The binder covers a largely hydrophobic surface formed by a helical stretch, an adjacent strand and a loop of the target, a transcriptional coactivator p15 (PC4) C-terminal domain-containing protein from Candidatus Woesearchaeota. The binder is an 88-residue minibinder that meets this surface mainly with its third and fourth helices. All structures and binding effects described here come from computation, and none has been measured in a laboratory.

Target sequence: MSSKPEMRFKAGSITATIWKNEQETGEKRFSYYTVSLDRNYRDKNGSWQKTNSMRINDLPKAALVLNKAYDYLATKQEESAA

Starting binder: SMSDSETIEALKNIIRALEEAYKKGDPKAIERLRKDLEKAIGPAQTAIVFAVVNNAKNAGRSDKELVRAAIFLARVFLGQAERSKAKS

In silico complex, binder last:
Amino acid sequence: MSSKPEMRFKAGSITATIWKNEQETGEKRFSYYTVSLDRNYRDKNGSWQKTNSMRINDLPKAALVLNKAYDYLATKQEESAA
Amino acid sequence: SMSDSETIEALKNIIRALEEAYKKGDPKAIERLRKDLEKAIGPAQTAIVFAVVNNAKNAGRSDKELVRAAIFLARVFLGQAERSKAKS
Repeated sequence: MSSKPEMRFKAGSITATIWKNEQETGEKRFSYYTVSLDRNYRDKNGSWQKTNSMRINDLPKAALVLNKAYDYLATKQEESAA
Repeated sequence: SMSDSETIEALKNIIRALEEAYKKGDPKAIERLRKDLEKAIGPAQTAIVFAVVNNAKNAGRSDKELVRAAIFLARVFLGQAERSKAKS
């Protein structure tokens, strides 16, 4: 199984990442897409970190980037079987 | 309060219910599942689901498209729970 980022949509510190995943089942290979939602922040050492925890003020940005990811996948796959 | 395994099972059940609603073109199923979503993923992530669905509704998307958007979002959070369980 392998995963590669295909597209990202950002609004401030909020990012939706579209991953293309490839998996083997028996002798067949197939690909499918997943989406992650993350918030980037700086820890106390100044290093960038990611969290899945969203604050109330993050909600409009989270909705925006997920709308964009949904539109991207809908256009790309035309009601894919998944 | 829910474990990752319990969250995963709850989201799978929600997705199955939404898939049936999609076949019927019944977006009211999304609201009927609000409490299940809140229990599985909490109020903040549930609010994201409804914000996206409401945006789609206001943009004039069809009933089936509203349910498809809800399924998409439930799958985002299912993947999050699955990755969290895999790290434990």

Each variant is built on the best binder so far, called the template, and compared with it. Replacements are always in the binder.

## Variant 1: Arg61Asn

Binder Arg61, in the loop between helices 3 and 4, lies against target Tyr70 and forms a salt bridge with target Asp71. With asparagine here, predicted affinity falls sharply, and no reliable bound arrangement emerges. The starting interface may be too marginal to spare these contacts. The starting binder remains the template.

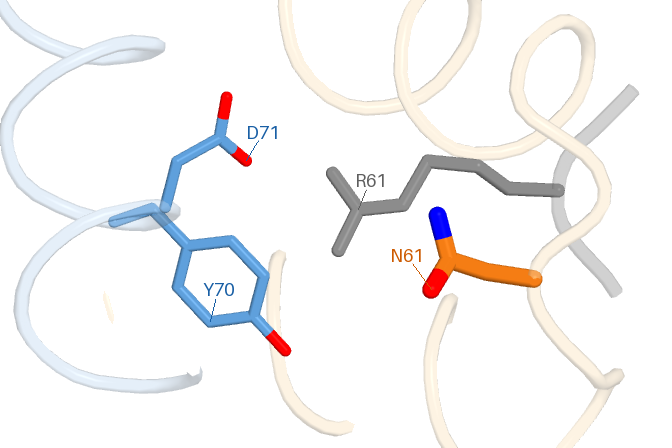
Arg61Asn beside target Tyr70 and Asp71, with the old side chain in gray, the new one in orange and target residues in blue. Dashes in these pictures mark polar contacts in a single prediction; the text follows the consensus of the predictions, so the two can differ.

## Variant 2: Ala69Val/Gln80Met

Both positions are on helix 4, where Ala69 touches target Tyr70 and Gln80 touches target Asn52. The pair outperforms the template in silico and becomes the new template.

Both contacts persist, Met80 also reaches target Leu37, and binder Glu65 now rests against target Tyr70 and hydrogen-bonds to it. Added nonpolar surface plausibly improves the fit, though neither replacement can be credited alone.

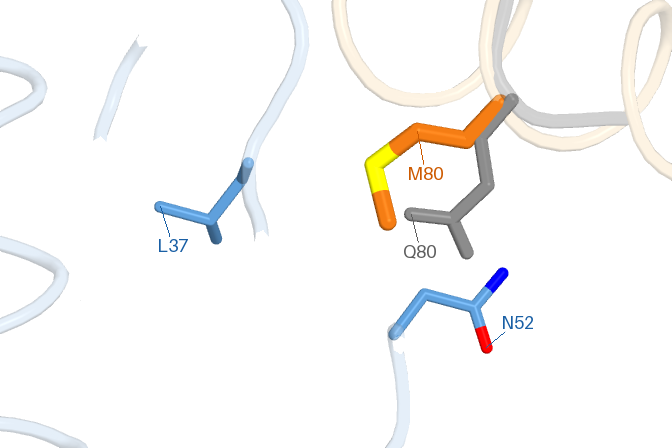
Gln80Met with target Leu37 and Asn52.

## Variant 3: Leu73Ala

Binder Leu73, on helix 4, sits against target Leu66. Computed binding goes up with alanine, and the replacement is carried forward.

Ala73 makes no lasting target contact, and binder Met80 loses target Leu37. However, binder Val52 now reaches target Leu66, while its backbone and binder Asn55 both hydrogen-bond to target Asn67. Removing bulk may let helix 3 settle closer to the target.

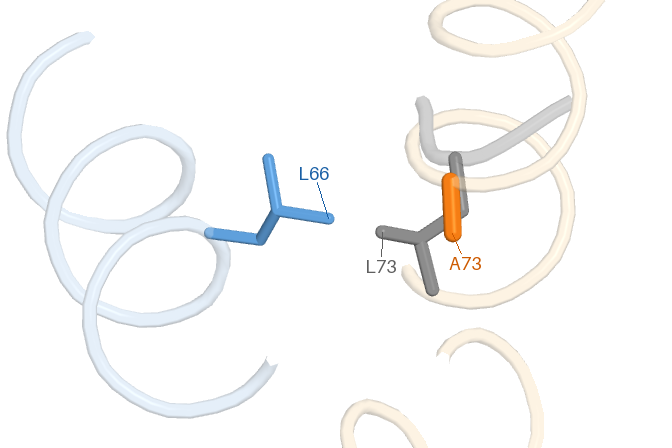
Leu73Ala next to target Leu66.

## Variant 4: Val52Phe/Arg75Ser

Val52 on helix 3 nestles against target Ala63, Leu66 and Asn67, whereas Arg75 on helix 4 only grazes target Ala82. This variant underperforms by a wide margin in silico and is dropped.

Phe52 reaches target Tyr70 but gives up target Ala63, and Ser75 has no consistent partner. Binder Ala47 picks up target Leu59, yet the hydrogen bonds to target Asn67 disappear. The large ring probably displaces helix 3, although the serine could share the blame.

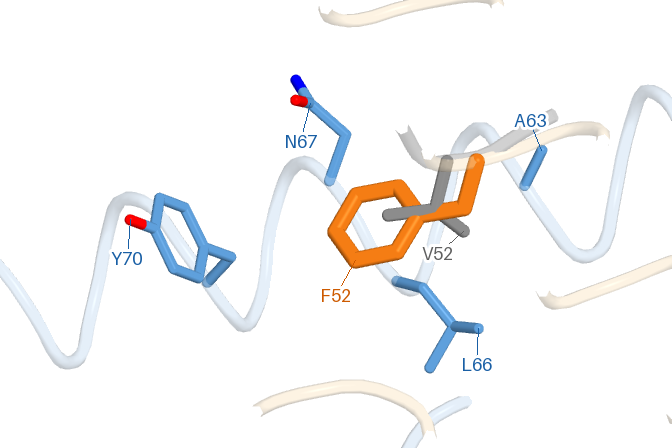
Val52Phe among target Ala63, Leu66, Asn67 and Tyr70.

## Variant 5: Arg68Lys

Arg68 on helix 4 leans on target Tyr70. Lysine is predicted to be neutral, so the template stands. The new side chain keeps the positive charge but hardly meets the ring, suggesting that this particular contact contributes little.

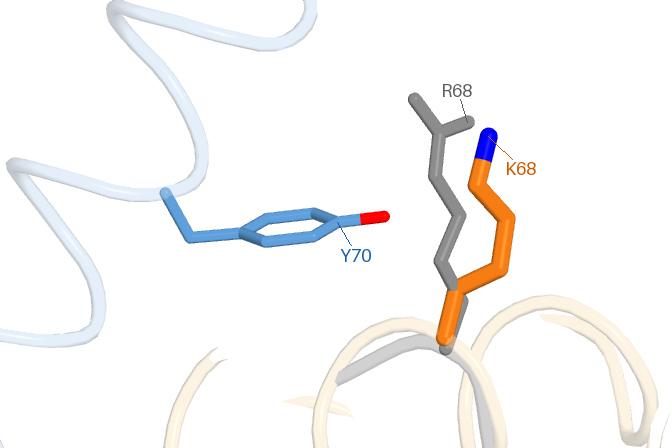
Arg68Lys beside target Tyr70.

## Variant 6: Arg68Ile/Val76Glu

On helix 4, Arg68 contacts target Tyr70, and Val76 contacts target Val35 and Leu66. Together the replacements are expected to hurt badly, and neither is kept. The binder can no longer be placed with confidence. Burying a carboxylate among hydrophobic side chains is the likeliest cause, but the isoleucine's effect cannot be separated out.

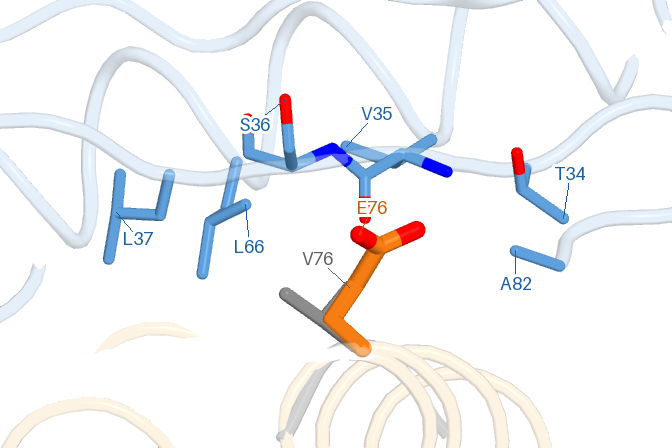
Val76Glu laid onto the template's pose, near target Val35, Leu37 and Leu66.

## Variant 7: Ala59Lys

Ala59, late in helix 3, has no regular contact with the target. Predicted affinity is essentially unchanged with lysine, and alanine stays. Lys59 does form a salt bridge with target Asp71, but such a pairing may only just repay the cost of shedding water and ordering a flexible side chain.

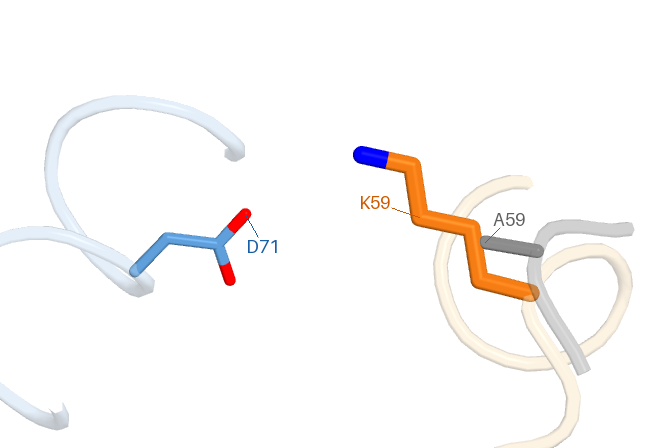
Ala59Lys with target Asp71.

## Variant 8: Val52Arg

Binder Val52 fits against target Ala63, Leu66 and Asn67, with a backbone hydrogen bond to the last. Computed binding goes down steeply with arginine, so the template is retained. No dependable complex is predicted. Taken with the phenylalanine variant, this suggests a site with little room, where a buried charge would add a further penalty.

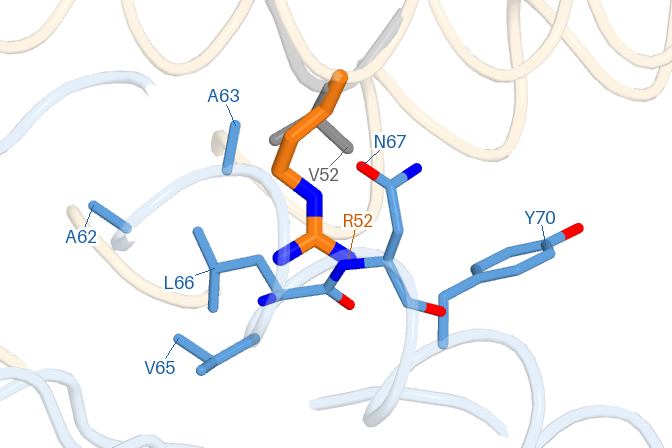
Val52Arg overlaid on the template's pose, among target Ala63, Leu66, Asn67 and Tyr70.

## Variant 9: Val76Met

Val76 on helix 4 bridges target Val35 and Leu66. The methionine variant performs on a par with the template in silico and is not adopted. Met76 keeps those partners and adds target Leu37, while binder Phe77 loses its own contact with that leucine. The gain and loss may cancel.

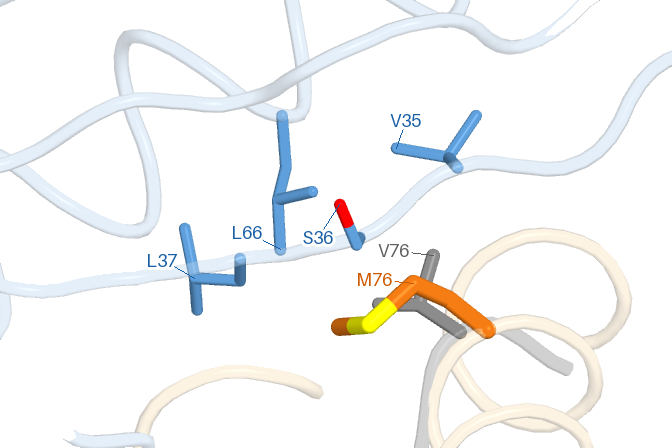
Val76Met with target Val35, Ser36, Leu37 and Leu66.

## Variant 10: Phe72Ile/Arg75Ala

From helix 4, Phe72 sits among target Val35, Leu66, Ala69 and Tyr70, and binder Arg75 brushes target Ala82. The combination is predicted to be strongly deleterious and is discarded.

No convincing binding mode remains. Isoleucine probably cannot fill the space of the aromatic ring. Still, Arg75 is never replaced alone, so a role for it cannot be excluded.

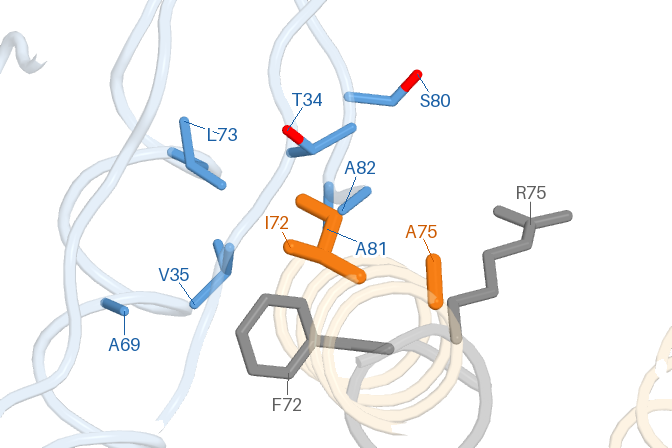
Phe72Ile/Arg75Ala placed on the template's pose, with target residues including Val35, Ala69, Leu73 and Ala82.

## Variant 11: Ala44Gln

Ala44, early in helix 3, only skims target Met54 and Leu59. Glutamine is expected to make little difference, leaving the template as it is. Its contact with the same residues is just as faint, so the longer polar side chain apparently finds nothing useful to grip.

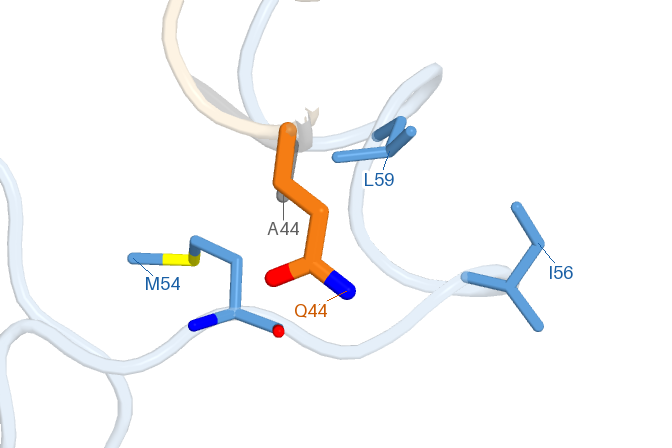
Ala44Gln near target Met54, Ile56 and Leu59.

## Variant 12: Ala44Leu

The same binder alanine, at the fringe of target Met54 and Leu59, now becomes leucine. Predicted affinity rises, and this variant takes over as the template.

Leu44 packs against target Met54, Arg55 and Ile56. Since the similarly sized glutamine brings no gain, the benefit likely comes from matching a branched, nonpolar side chain to a mostly hydrophobic patch.

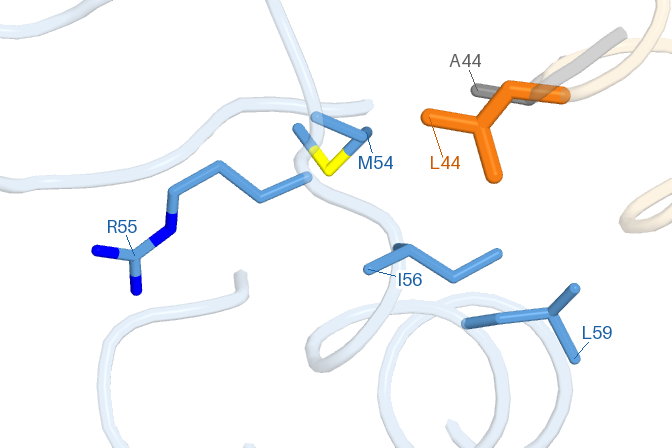
Ala44Leu with target Met54, Arg55, Ile56 and Leu59.

## Variant 13: Val76Ala

Binder Val76 rests on target Val35 and Leu66. The alanine variant underperforms in silico, so valine stays. Ala76 scarcely reaches either partner, and binder Phe77 loses target Leu37. With methionine tolerated, the position seems to need at least valine's worth of nonpolar bulk.

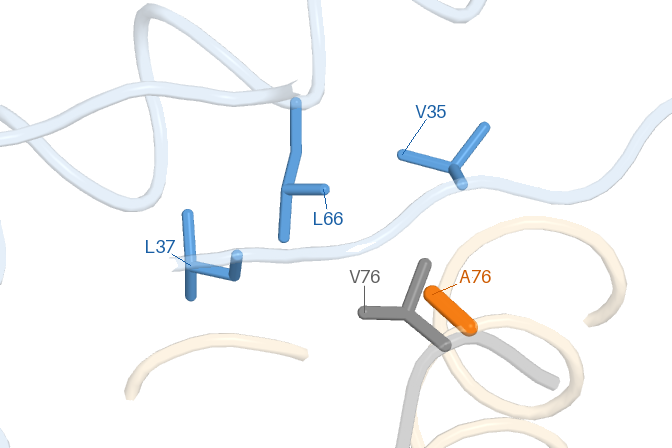
Val76Ala facing target Val35, Leu37 and Leu66.

## Variant 14: Arg61His

In the current template, loop residue Arg61 forms a salt bridge with target Asp71. Computed binding holds about level with histidine, which is not carried forward. His61 makes only glancing contact with target Tyr70 and Asp71, implying that this template can manage without the salt bridge.

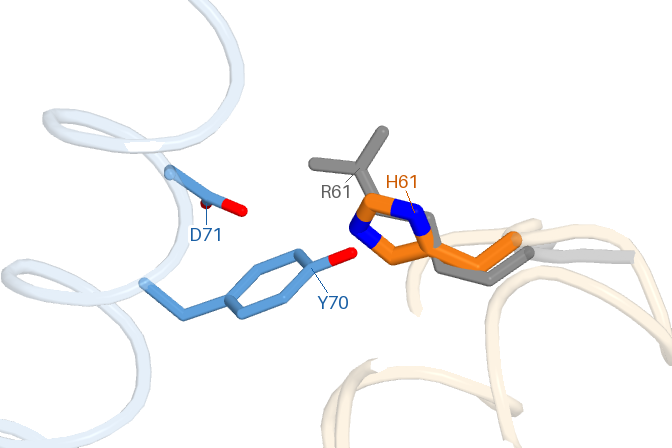
Arg61His beside target Tyr70 and Asp71.

## Variant 15: Asn55Trp

Asn55 on helix 3 lies against target Asn67 and hydrogen-bonds to it. Tryptophan is expected to hurt, and the template keeps asparagine.

Trp55 touches target Leu64 and Asn67 but lacks the hydrogen bond. Elsewhere, binder Leu44 gains target Leu59, binder Arg68 hydrogen-bonds to target Gln77, and binder Phe77 loses target Leu37. The new contacts apparently fail to make up for a well-placed polar pairing and the lost packing.

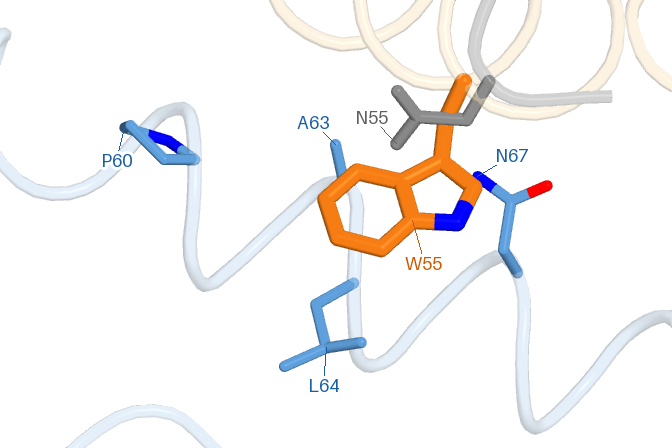
Asn55Trp with target Pro60, Ala63, Leu64 and Asn67.

## Variant 16: Ala51Gln/Phe72Asp

Ala51 on helix 3 lightly touches target Leu59, Ala63 and Asn67, while Phe72 on helix 4 is surrounded by target Val35, Leu66, Ala69 and Tyr70. Predicted affinity falls a long way, and the pair is rejected.

The bound position becomes uncertain. Aspartate would both vacate the ring's space and bring charge into a nonpolar site, though crowding by the glutamine may also contribute.

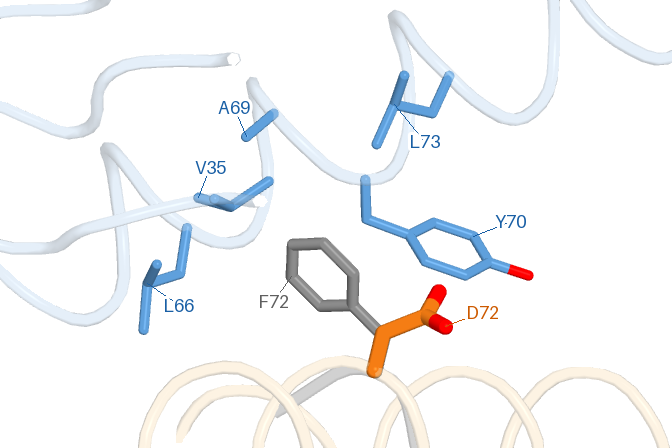
Phe72Asp superimposed on the template's pose, among target Val35, Leu66, Ala69, Tyr70 and Leu73.

## Variant 17: Met80Ile/Glu82Lys

Toward the end of helix 4, Met80 touches target Asn52, and Glu82 has no stable target partner. These replacements are predicted to be neutral together and are not kept. Ile80 preserves the contact and Lys82 stays unengaged, which probably explains why even a charge reversal is tolerated.

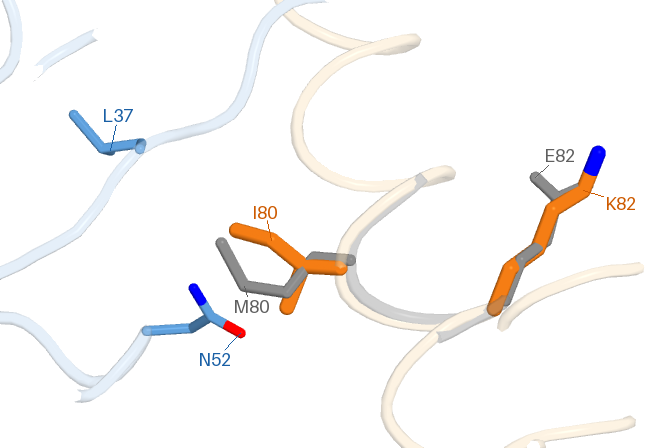
Met80Ile/Glu82Lys with target Leu37 and Asn52.

## Variant 18: Arg61Thr/Met80Leu

Binder Arg61 pairs with target Asp71, and binder Met80 meets target Asn52. In silico the variant roughly matches the template, which stays in place.

Leu80 still meets target Asn52, but Thr61 disengages. Binder Glu65 and Phe77 also stop packing against target Tyr70 and Leu37, respectively. The contacts do not explain why these losses cost so little.

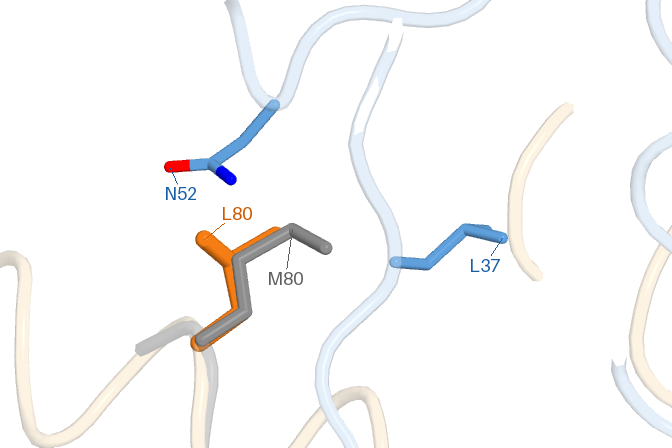
Met80Leu near target Leu37 and Asn52.

## Variant 19: Arg61Asn

The replacement from variant 1 is now made in the current template, where Arg61 is salt-bridged to target Asp71. Predicted affinity hardly moves, and the template is unchanged.

Asn61 makes no persistent target contact. The contrast with the starting binder suggests that the interface gained in between has made this loop dispensable. A replacement's effect can depend heavily on its background.

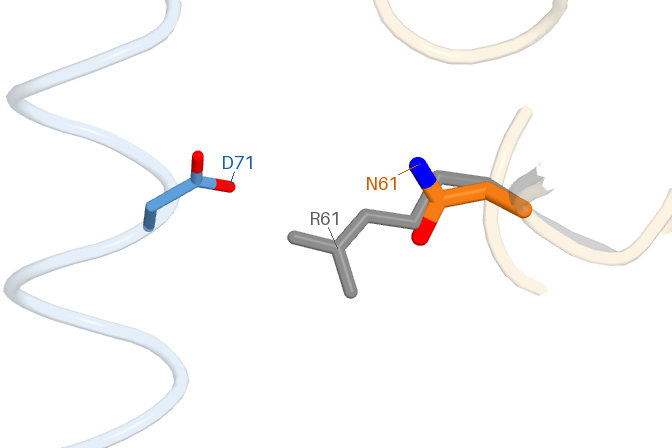
Arg61Asn beside target Asp71.

## The resulting binder

The best design is variant 12, carrying Ala44Leu/Ala69Val/Leu73Ala/Gln80Met relative to the start. It far outperforms the starting binder in silico, and its interface is predicted with confidence.

Final sequence: SMSDSETIEALKNIIRALEEAYKKGDPKAIERLRKDLEKAIGPLQTAIVFAVVNNAKNAGRSDKELVRVAIFAARVFLGMAERSKAKS

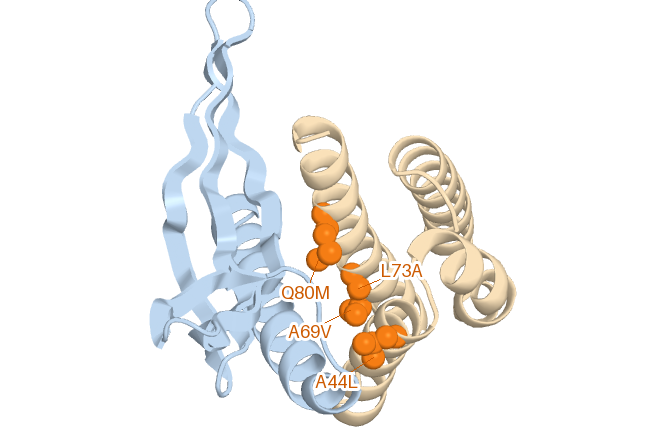
The whole final complex, with the target in pale blue, the binder in pale orange and side chains that differ from the start as orange spheres.

## What this target wants

The predictions favor a hydrophobic center on helix 4. Binder Phe72 supplies an aromatic ring among target Val35, Leu66, Ala69 and Tyr70, and binder position 76 takes valine or methionine beside it. Binder Val69 and Met80 are favored as a pair, with Glu65 hydrogen-bonding to target Tyr70. Alanine is preferred to leucine at binder position 73, apparently because it lets the neighboring helix engage.

On helix 3, the predictions favor leucine at position 44 against target Met54, Arg55 and Ile56, a compact valine at 52, and asparagine at 55 to hydrogen-bond with target Asn67. Binder Ile48, never varied, covers target Met54, Leu59 and Ala62. With this interface in place, binder positions 59, 61, 68, 80 and 82 tolerate some change, and salt bridges to target Asp71 add little computed benefit.

The changes to avoid are large side chains at binder position 52, tryptophan at 55 and alanine at 76. On the less direct evidence of paired replacements, the predictions also disfavor removing the ring at 72 or putting an acidic residue at 72 or 76.